Design review of a nanobody against an Actinokineospora HEAT repeat domain-containing protein

The target was a HEAT repeat domain-containing protein from Actinokineospora: MDDKSRAELLGIVRRGEVVSATDALLCIVLNEPDNRWVEQVVLECLEAGKTEAVRQLAVTCVGHIVRLHGELVDSRLRRKLDEYAKDPTYAGLVEAARDDIEVYERRGPF

The starting nanobody, numbered sequentially along its chain: QVQLQESGGGLVQAGGSLRLSCAASGSDLNPIVMGWYRQAPGKQREFVAISSYTHPADAGSVKGRFTISRDNAKNTVYLQMNSLEPEDTAVYYCNVFDGTGVYWGQGTQVTVSA

Structure prediction before any mutation:
């Protein structure tokens, strides 16, 4: 995506309107090839997302990042999953994301 | 509360096609994200395809053989499965994210014979 499209979608994610924010977040995660920037967007949603819906989708999107890119670069994403796993509202979503990570993460020789 | 009704599974020969449907219903239904997953015996659940309100996407593992679509007026998501292979044999699950939680269907069996 070009810089204008990234800025527009990120602005929508931040406004907290549930339908448009979650649609924009998923669009970023599924279509943006720069996974480092995508990870930053998802991490922001996990830390400061305005609505439970945005935070719930952000948990799910950690799994999608690994499925699409084979890795998580920012270790804070795994730590946020561990924090969210303690909350019953998110525990099932964390389990699904962990399944995606286990299936799709590429590993080096060790 | 959200209820999901999957249909369209069955037995098909390799190279064939199936179309799965999943209709969501319930009070205060807001199906923001709908998707398909599958689970073969002895394996973990695998992502197949997802559709937000306006943006469909699919899993790379099916290499464009499967196409997701949705009819927002009917709260229904579809999975068109073409060029089926025996390794596509699995229970296919629909899910819905409605802003309050994730809801799963009971699954529909797809069996692809050689």
């Amino acid at each position: 995506m070009d810089d204008k499209s990234r800025a527009e979608l990120l602005g929508i994610v931040r406004r907290g309107e549930v339908v448009s924010a979650t649609d924009a977040l998923l669009c970023i995660v599924l279509n943006e090839p720069d996974n480092r920037w995508v990870e930053q967007v998802v991490l922001e949603c996990l830390e400061a997302g305005k609505t439970e819906a945005v935070r719930q989708l952000a948990v799910t999107c950690v799994g999608h990042i690994v499925r699409l890119h084979g890795e998580l670069v920012d270790s804070r994403l795994r730590r946020k999953l561990d924090e969210y796993a303690k909350d019953p509202t998110y525990a099932g979503l964390v389990e699904a994301a962990r399944d995606d990570i286990e299936v799709y993460e590429r590993r080096g020789p060790f | 509360q959200v209820q999901l009704q999957e249909s369209g599974g069955g037995l098909v020969q390799a190279g064939g096609s199936l179309r799965l449907s999943c209709a969501a219903s319930g009070s205060d239904l807001n199906p923001i994200v709908m998707g398909w997953y599958r689970q073969a015996p002895g394996k973990q659940r695998e992502f197949v395809a997802i559709s937000s309100y306006t943006h469909p996407a699919d899993a790379g593992s099916v290499k464009g053989r499967f196409t997701i679509s949705r009819d927002n007026a009917k709260n229904t998501v579809y999975l068109q499965m073409n060029s089926l292979e025996p390794e596509d044999t699995a229970v296919y699950y629909c899910n819905v994210f409605d802003g309050t939680g994730v809801y799963w269907g009971q699954g529909t069996q797809v069996t692809v014979s050689a």

Every structure and outcome here reflects a computed view of the interface, not a laboratory measurement.

Step 1 made p.Ile50Tyr in CDR2, and predicted binding got worse. Ile50 had rested against target Leu26, whereas the variant could not be placed reliably on the target. The aromatic ring may have been too large for the space. The starting design remained the current lead.

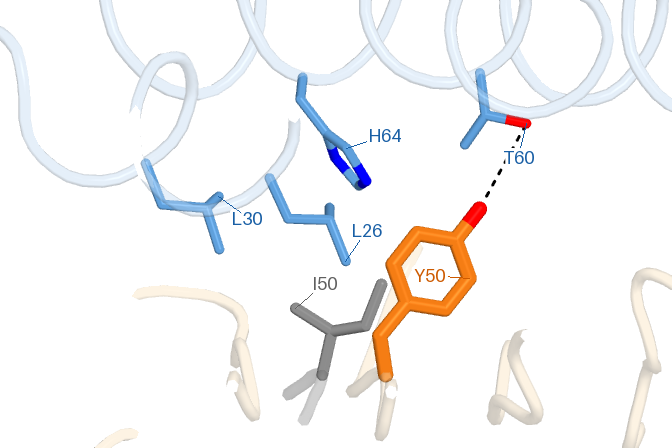
The p.Ile50Tyr edit, with the old side chain in gray, the new one in orange, and target Leu26, Leu30, Thr60 and His64 in blue. In every panel, a dashed line is a polar contact in that particular model; the discussion ignores those that don't recur across predictions.

In step 2, p.Thr54Ser/p.His55Val in CDR2 made the nanobody a better predicted binder. Ser54 kept threonine's backbone and side-chain hydrogen bonds to target Asp23. His55 had hydrogen-bonded to that aspartate and touched target Cys27, while Val55 lay against target Asp23 and Leu26. A compact nonpolar side chain may have suited this partly hydrophobic helix face, although neither edit was tested alone. Both were carried forward.

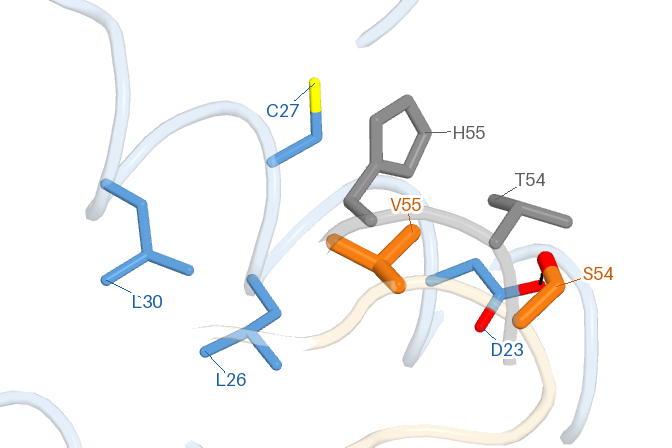
The p.Thr54Ser/p.His55Val edits beside target Asp23, Leu26, Cys27 and Leu30.

For step 3, p.Ser54Pro/p.Gly101Leu, binding was expected to be far weaker than the current lead's. No dependable binding arrangement emerged. Proline lacks both the backbone NH and the hydroxyl that serine could offer target Asp23, a plausible cost, but leucine in CDR3 might also have crowded target Gln56, which Gly101 had only grazed. Neither edit was kept.

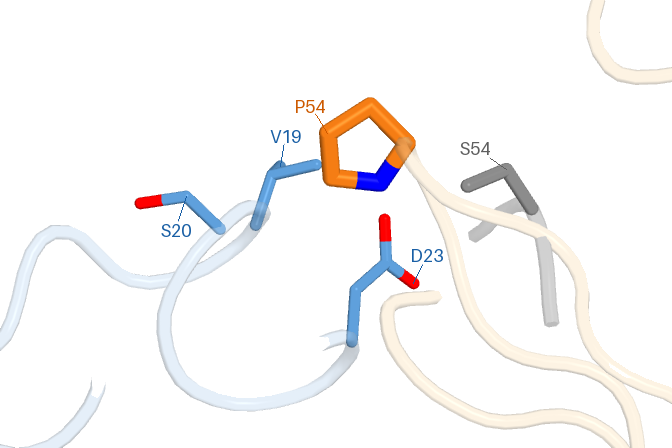
The p.Ser54Pro edit, laid onto the earlier design's pose, with target Val19, Ser20 and Asp23.

With p.Ser54His/p.Gly101Tyr/p.Val102Phe in step 4, modelled engagement of the target waned sharply, and the set was dropped. Three rings replaced smaller residues, including the serine bonded to target Asp23 and the valine seated against target Gln56 and Leu93. Crowding was a possible cause, but the placement was too uncertain to show it.

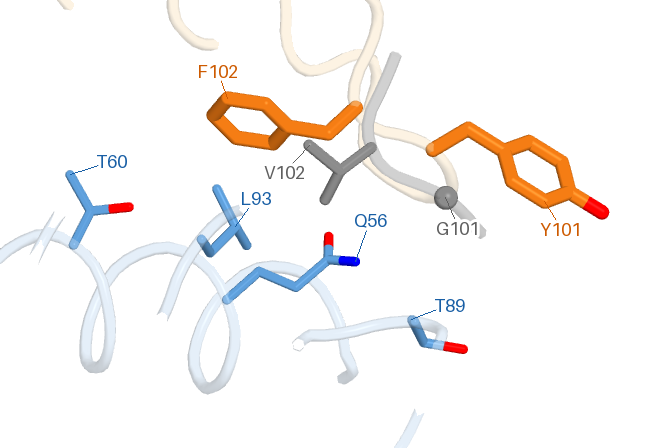
The p.Gly101Tyr/p.Val102Phe edits with target Gln56, Thr60, Thr89 and Leu93.

Step 5, p.Phe97Leu in CDR3, was predicted to help binding. Phenylalanine had touched target Gln56, Leu57, Thr60 and Leu93, and leucine retained only Gln56 and Leu93. The contacts alone did not explain the gain, though a smaller, flexible hydrophobic side chain may have fitted more easily against these helices. Leu97 joined the current lead.

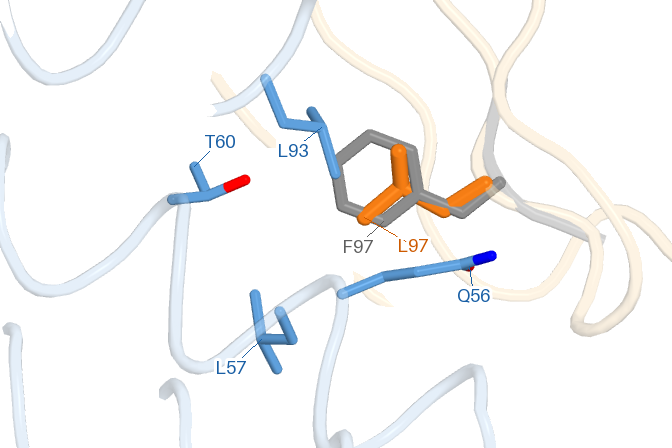
The p.Phe97Leu edit among target Gln56, Leu57, Thr60 and Leu93.

When it came to p.Ala57Gly/p.Gly99Glu in step 6, computed binding got worse. Glycine removed the CDR2 methyl group that had met target Leu30, and Glu99 in CDR3 only skimmed target Val18, Glu52 and Ala53. Binder Asp58 gained contact with target Leu30 and a salt bridge to target Arg67, apparently without making up the difference. The current lead stood.

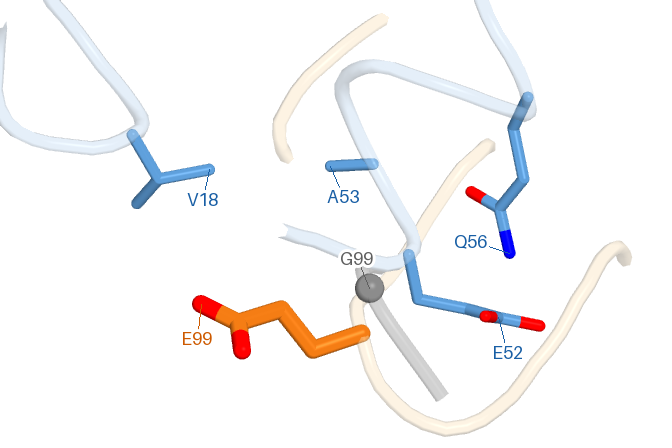
The p.Gly99Glu edit near target Val18, Glu52, Ala53 and Gln56.

In step 7, p.Val33Ile/p.Pro56Ala/p.Gly99Glu made the nanobody a far better predicted binder. In CDR1, Val33 had reached only target Leu57, while the longer isoleucine also met Thr22 and Leu26. Ala56 brushed target Leu30, where proline had made no lasting contact, and Glu99 now lay against target Val18 and Val19. Framework Gln44 and Arg45 also engaged target Glu95, the latter through a backbone hydrogen bond. Fuller hydrophobic packing by Ile33 was a plausible contributor, but no edit was isolated. All three were carried forward.

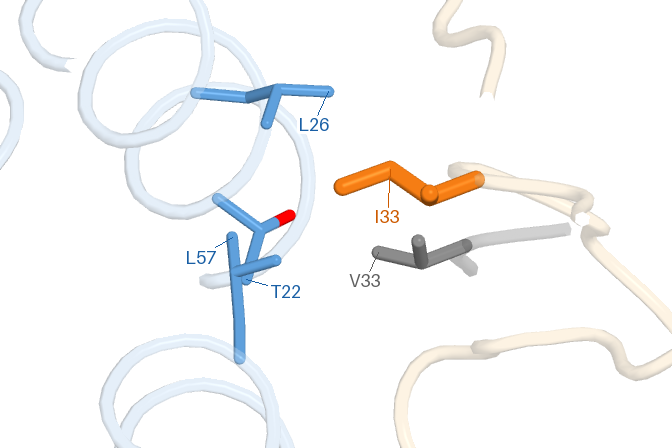
The p.Val33Ile edit with target Thr22, Leu26 and Leu57.

For p.Val55Asn, step 8, binding was expected to be weaker than the current lead's. Valine had covered target Leu26, Cys27 and Leu30. Asparagine added a hydrogen bond to the backbone of target Asp23 but gave up Leu30, and the framework lost its contacts with target Glu95. As with the earlier histidine, a polar bond here seemed to be worth less than nonpolar fit. Val55 stayed.

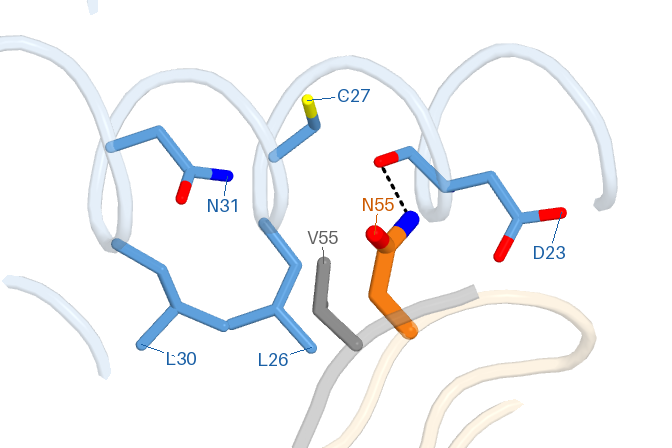
The p.Val55Asn edit beside target Asp23, Leu26, Cys27, Leu30 and Asn31.

With p.Val55Lys/p.Gly101Leu/p.Val102Ser in step 9, predicted engagement fell steeply, and the variant was set aside. It found no reliable position on the target. Lysine brought a charge to the hydrophobic patch around target Leu26, leucine added bulk near target Ala53 and Gln56, and serine offered less nonpolar surface to target Leu93. Any of these could have contributed.

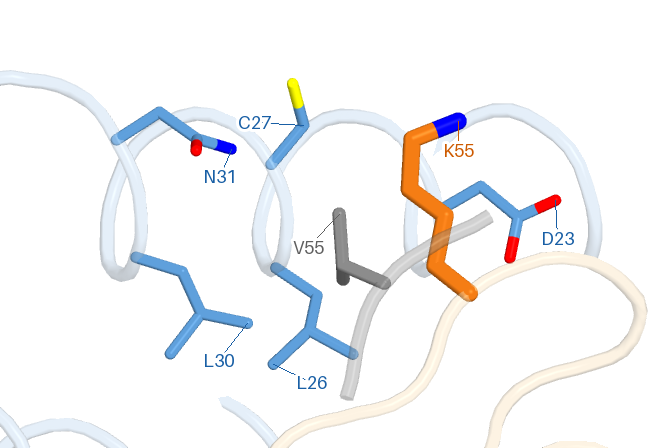
The p.Val55Lys edit with target Asp23, Leu26, Cys27, Leu30 and Asn31.

Step 10, p.Asn30Arg/p.Ile33Leu/p.Val102Phe, was predicted to hurt binding badly. Arg30 in CDR1 formed a salt bridge with target Glu17, where asparagine had merely grazed target Val19. However, Leu33 lost target Thr22 and Leu26, keeping only Leu57, and Phe102 held target Leu93 but lost the packing and backbone hydrogen bond to Gln56. Those losses probably outweighed the new charge pair, and nothing was kept.

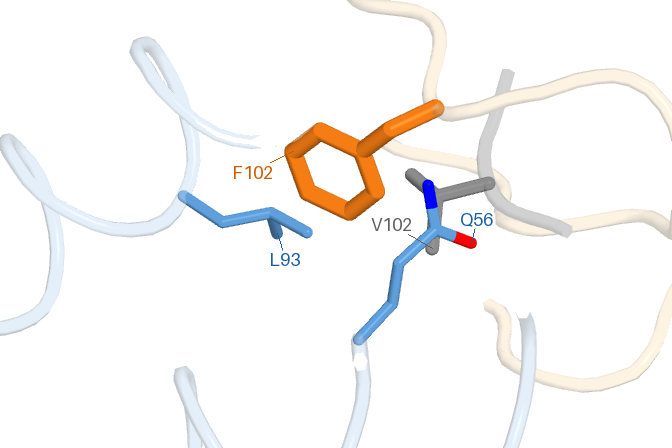
The p.Val102Phe edit beside target Gln56 and Leu93.

As for p.Ala57Lys/p.Asn95Ser/p.Asp98Ile in step 11, modelled binding got worse. Lys57 still met target Leu30. In CDR3, Ser95 lost a faint contact with target Leu93, and Ile98 remained as marginal to target Ala53 as aspartate had been. These local changes explained little, although framework contacts with target Glu95 and Ala96 also disappeared. The current lead was unchanged.

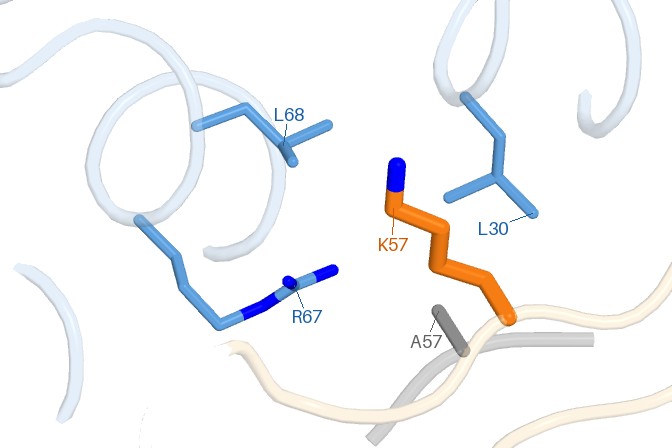
The p.Ala57Lys edit with target Leu30, Arg67 and Leu68.

In step 12, p.Ile32Leu in CDR1 made the nanobody a far worse predicted binder. Both isomers touched target Val19, but neighboring Ile33 lost target Thr22 and the framework let go of target Glu95. Isoleucine's branching close to the backbone may have helped set the loop's shape, and Ile32 was retained.

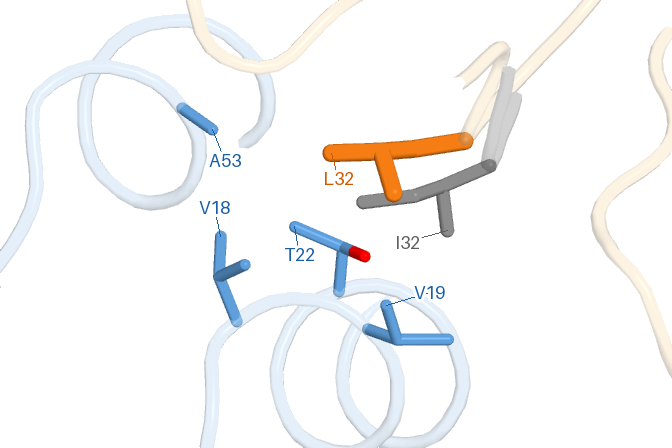
The p.Ile32Leu edit near target Val18, Val19, Thr22 and Ala53.

For step 13, p.Ala59Lys/p.Glu99Met/p.Gly101Thr, expected binding was much weaker than the current lead's. Lys59 in CDR2 turned a faint contact with target Tyr104 into a hydrogen bond, Met99 kept target Val18 but lost Val19, and Thr101 hardly reached target Gln56. Binder Ile33 also came away from target Thr22 and Leu26, suggesting disturbed central packing. The edits were discarded.

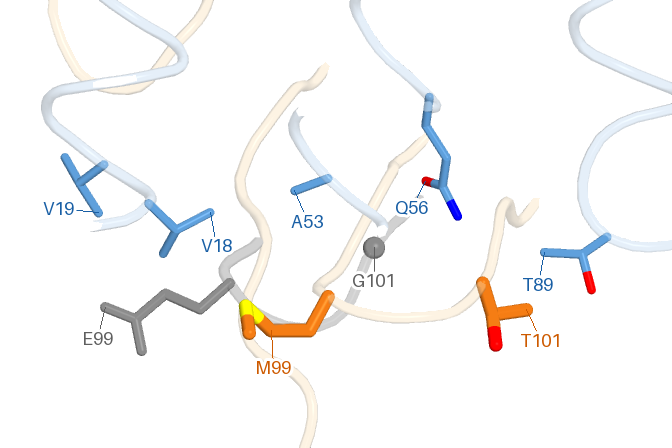
The p.Glu99Met/p.Gly101Thr edits with target Val18, Val19, Ala53, Gln56 and Thr89.

With the CDR3 edits p.Leu97Ile/p.Thr100Val/p.Val102Tyr in step 14, computed engagement waned. Ile97 exchanged target Thr22 and Leu57 for Gln56 and Leu93, and Val100 made no stable contact. Tyr102 left target Gln56 to lie along Thr89, Tyr90, Gly92 and Leu93, hydrogen-bonding to the target backbone at Pro88 and Gly92. Binder Ile33 again lost target Thr22 and Leu26, so the wider reach may have come at the center's expense. The current lead held.

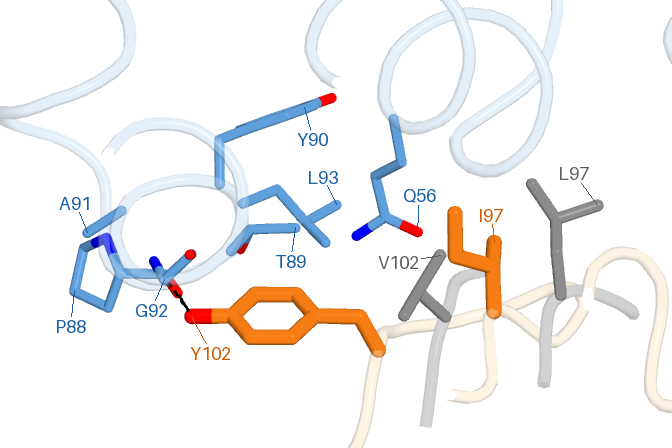
The p.Leu97Ile/p.Val102Tyr edits with target Gln56 and the stretch from Pro88 to Leu93.

Step 15, p.Asp58Trp in CDR2, was predicted to hurt binding greatly and was not adopted. The backbone hydrogen bond from Asp58 to target Arg67 gave way to a glancing contact, and the framework lost target Glu95. The bulky indole may have shifted how the nanobody sat.

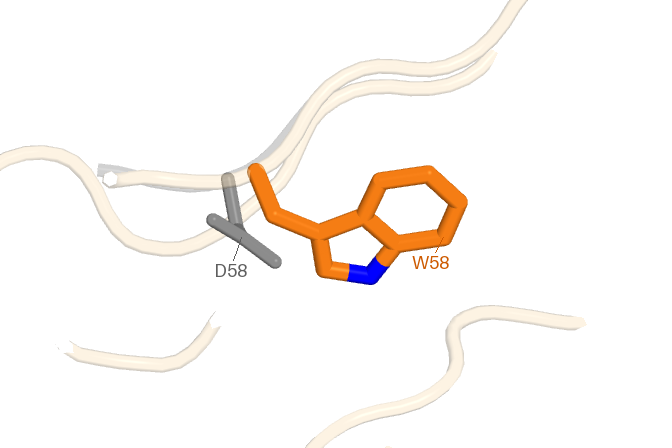
The p.Asp58Trp edit, with no target residue close enough to be drawn.

When it came to p.Asp58Asn in step 16, predicted binding stayed about where it was. Asparagine also lost the bond to target Arg67, and binder Ser61 lost its backbone bond to target Tyr104. Neither these bonds nor the negative charge therefore seemed essential, which pointed to size as tryptophan's problem. The current lead kept Asp58.

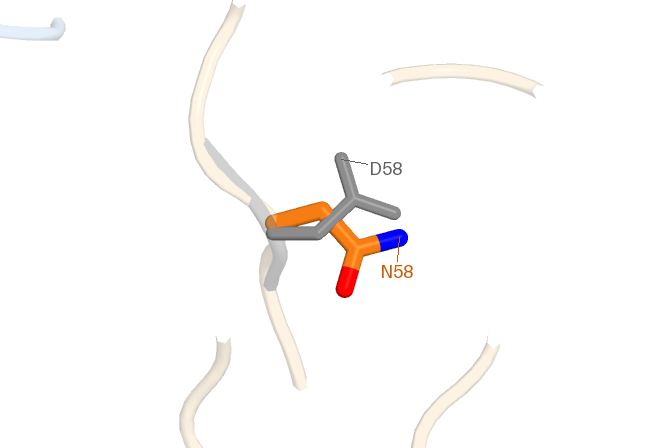
The p.Asp58Asn edit, with no target residue near enough to appear.

In step 17, p.Tyr53Asp in CDR2 made no appreciable difference to modelled binding. Tyrosine had leaned on target Val19, while aspartate made no consistent contact, so that interaction probably contributed little. Tyr53 remained.

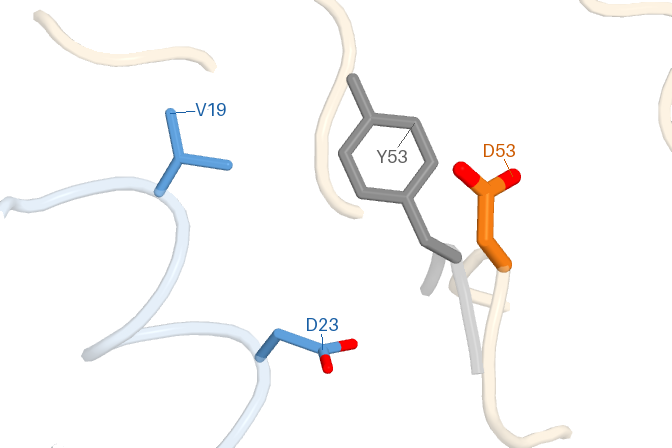
The p.Tyr53Asp edit near target Val19 and Asp23.

For p.Ile33Leu/p.Leu97Phe, step 18, binding was expected to be far weaker than the current lead's. Leu33 again kept only target Leu57, and Phe97 met target Gln56 and Leu93 in place of Thr22, Ala53 and Leu57. Both side chains were still hydrophobic, which suggested that shape mattered here. Neither edit was retained.

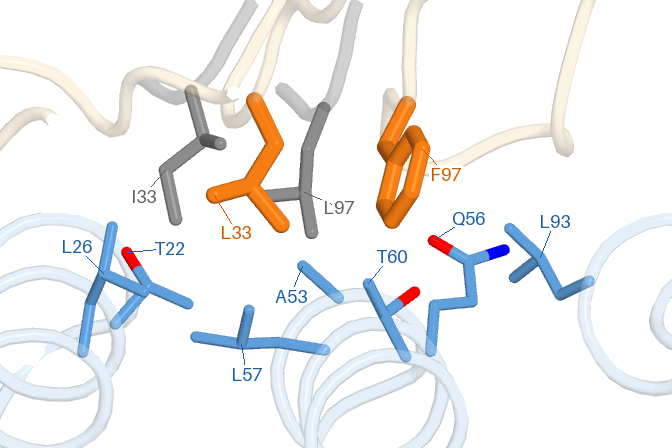
The p.Ile33Leu/p.Leu97Phe edits among target Thr22, Leu26, Ala53, Gln56, Leu57, Thr60 and Leu93.

The best design overall came from step 7 and carried p.Val33Ile/p.Thr54Ser/p.His55Val/p.Pro56Ala/p.Phe97Leu/p.Gly99Glu. Its interface was modelled with confidence, and its predicted binding was far better than the starting design's.

Its sequence: QVQLQESGGGLVQAGGSLRLSCAASGSDLNPIIMGWYRQAPGKQREFVAISSYSVAADAGSVKGRFTISRDNAKNTVYLQMNSLEPEDTAVYYCNVLDETGVYWGQGTQVTVSA

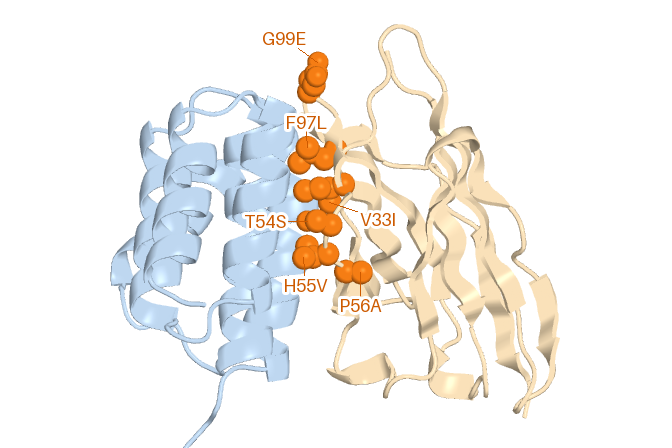
The whole final complex, with the target in pale blue, the binder in pale orange and the side chains that differ from the start as orange spheres.

The predictions favored closely fitted aliphatic side chains against the target's helices: binder Ile33 and Leu97 over target Thr22 and Leu57, binder Ile32 on target Val19, and binder Ile50, Val55 and Ala57 along target Leu26 to Leu30. Small hydroxyl side chains at binder positions 52 and 54 served target Asp23, while binder Val102 spanned target Gln56 and Leu93. The framework took part as well, with Phe47 against target His64 and Arg67, and Gln44 and Arg45 against target Glu95, a contact lost in many of the poorer variants.

The predictions disfavored leucine at binder position 32, tyrosine at 50, asparagine at 55, tryptophan at 58 and phenylalanine at 97, each compared in isolation. Replacing binder Ile33, Ser54, Ala57, Gly101 or Val102 also fared poorly, though always alongside other edits, whereas aspartate at 53 and asparagine at 58 were tolerated. Above all, they favored preserving the snug hydrophobic center over adding hydrogen bonds or salt bridges at its edge.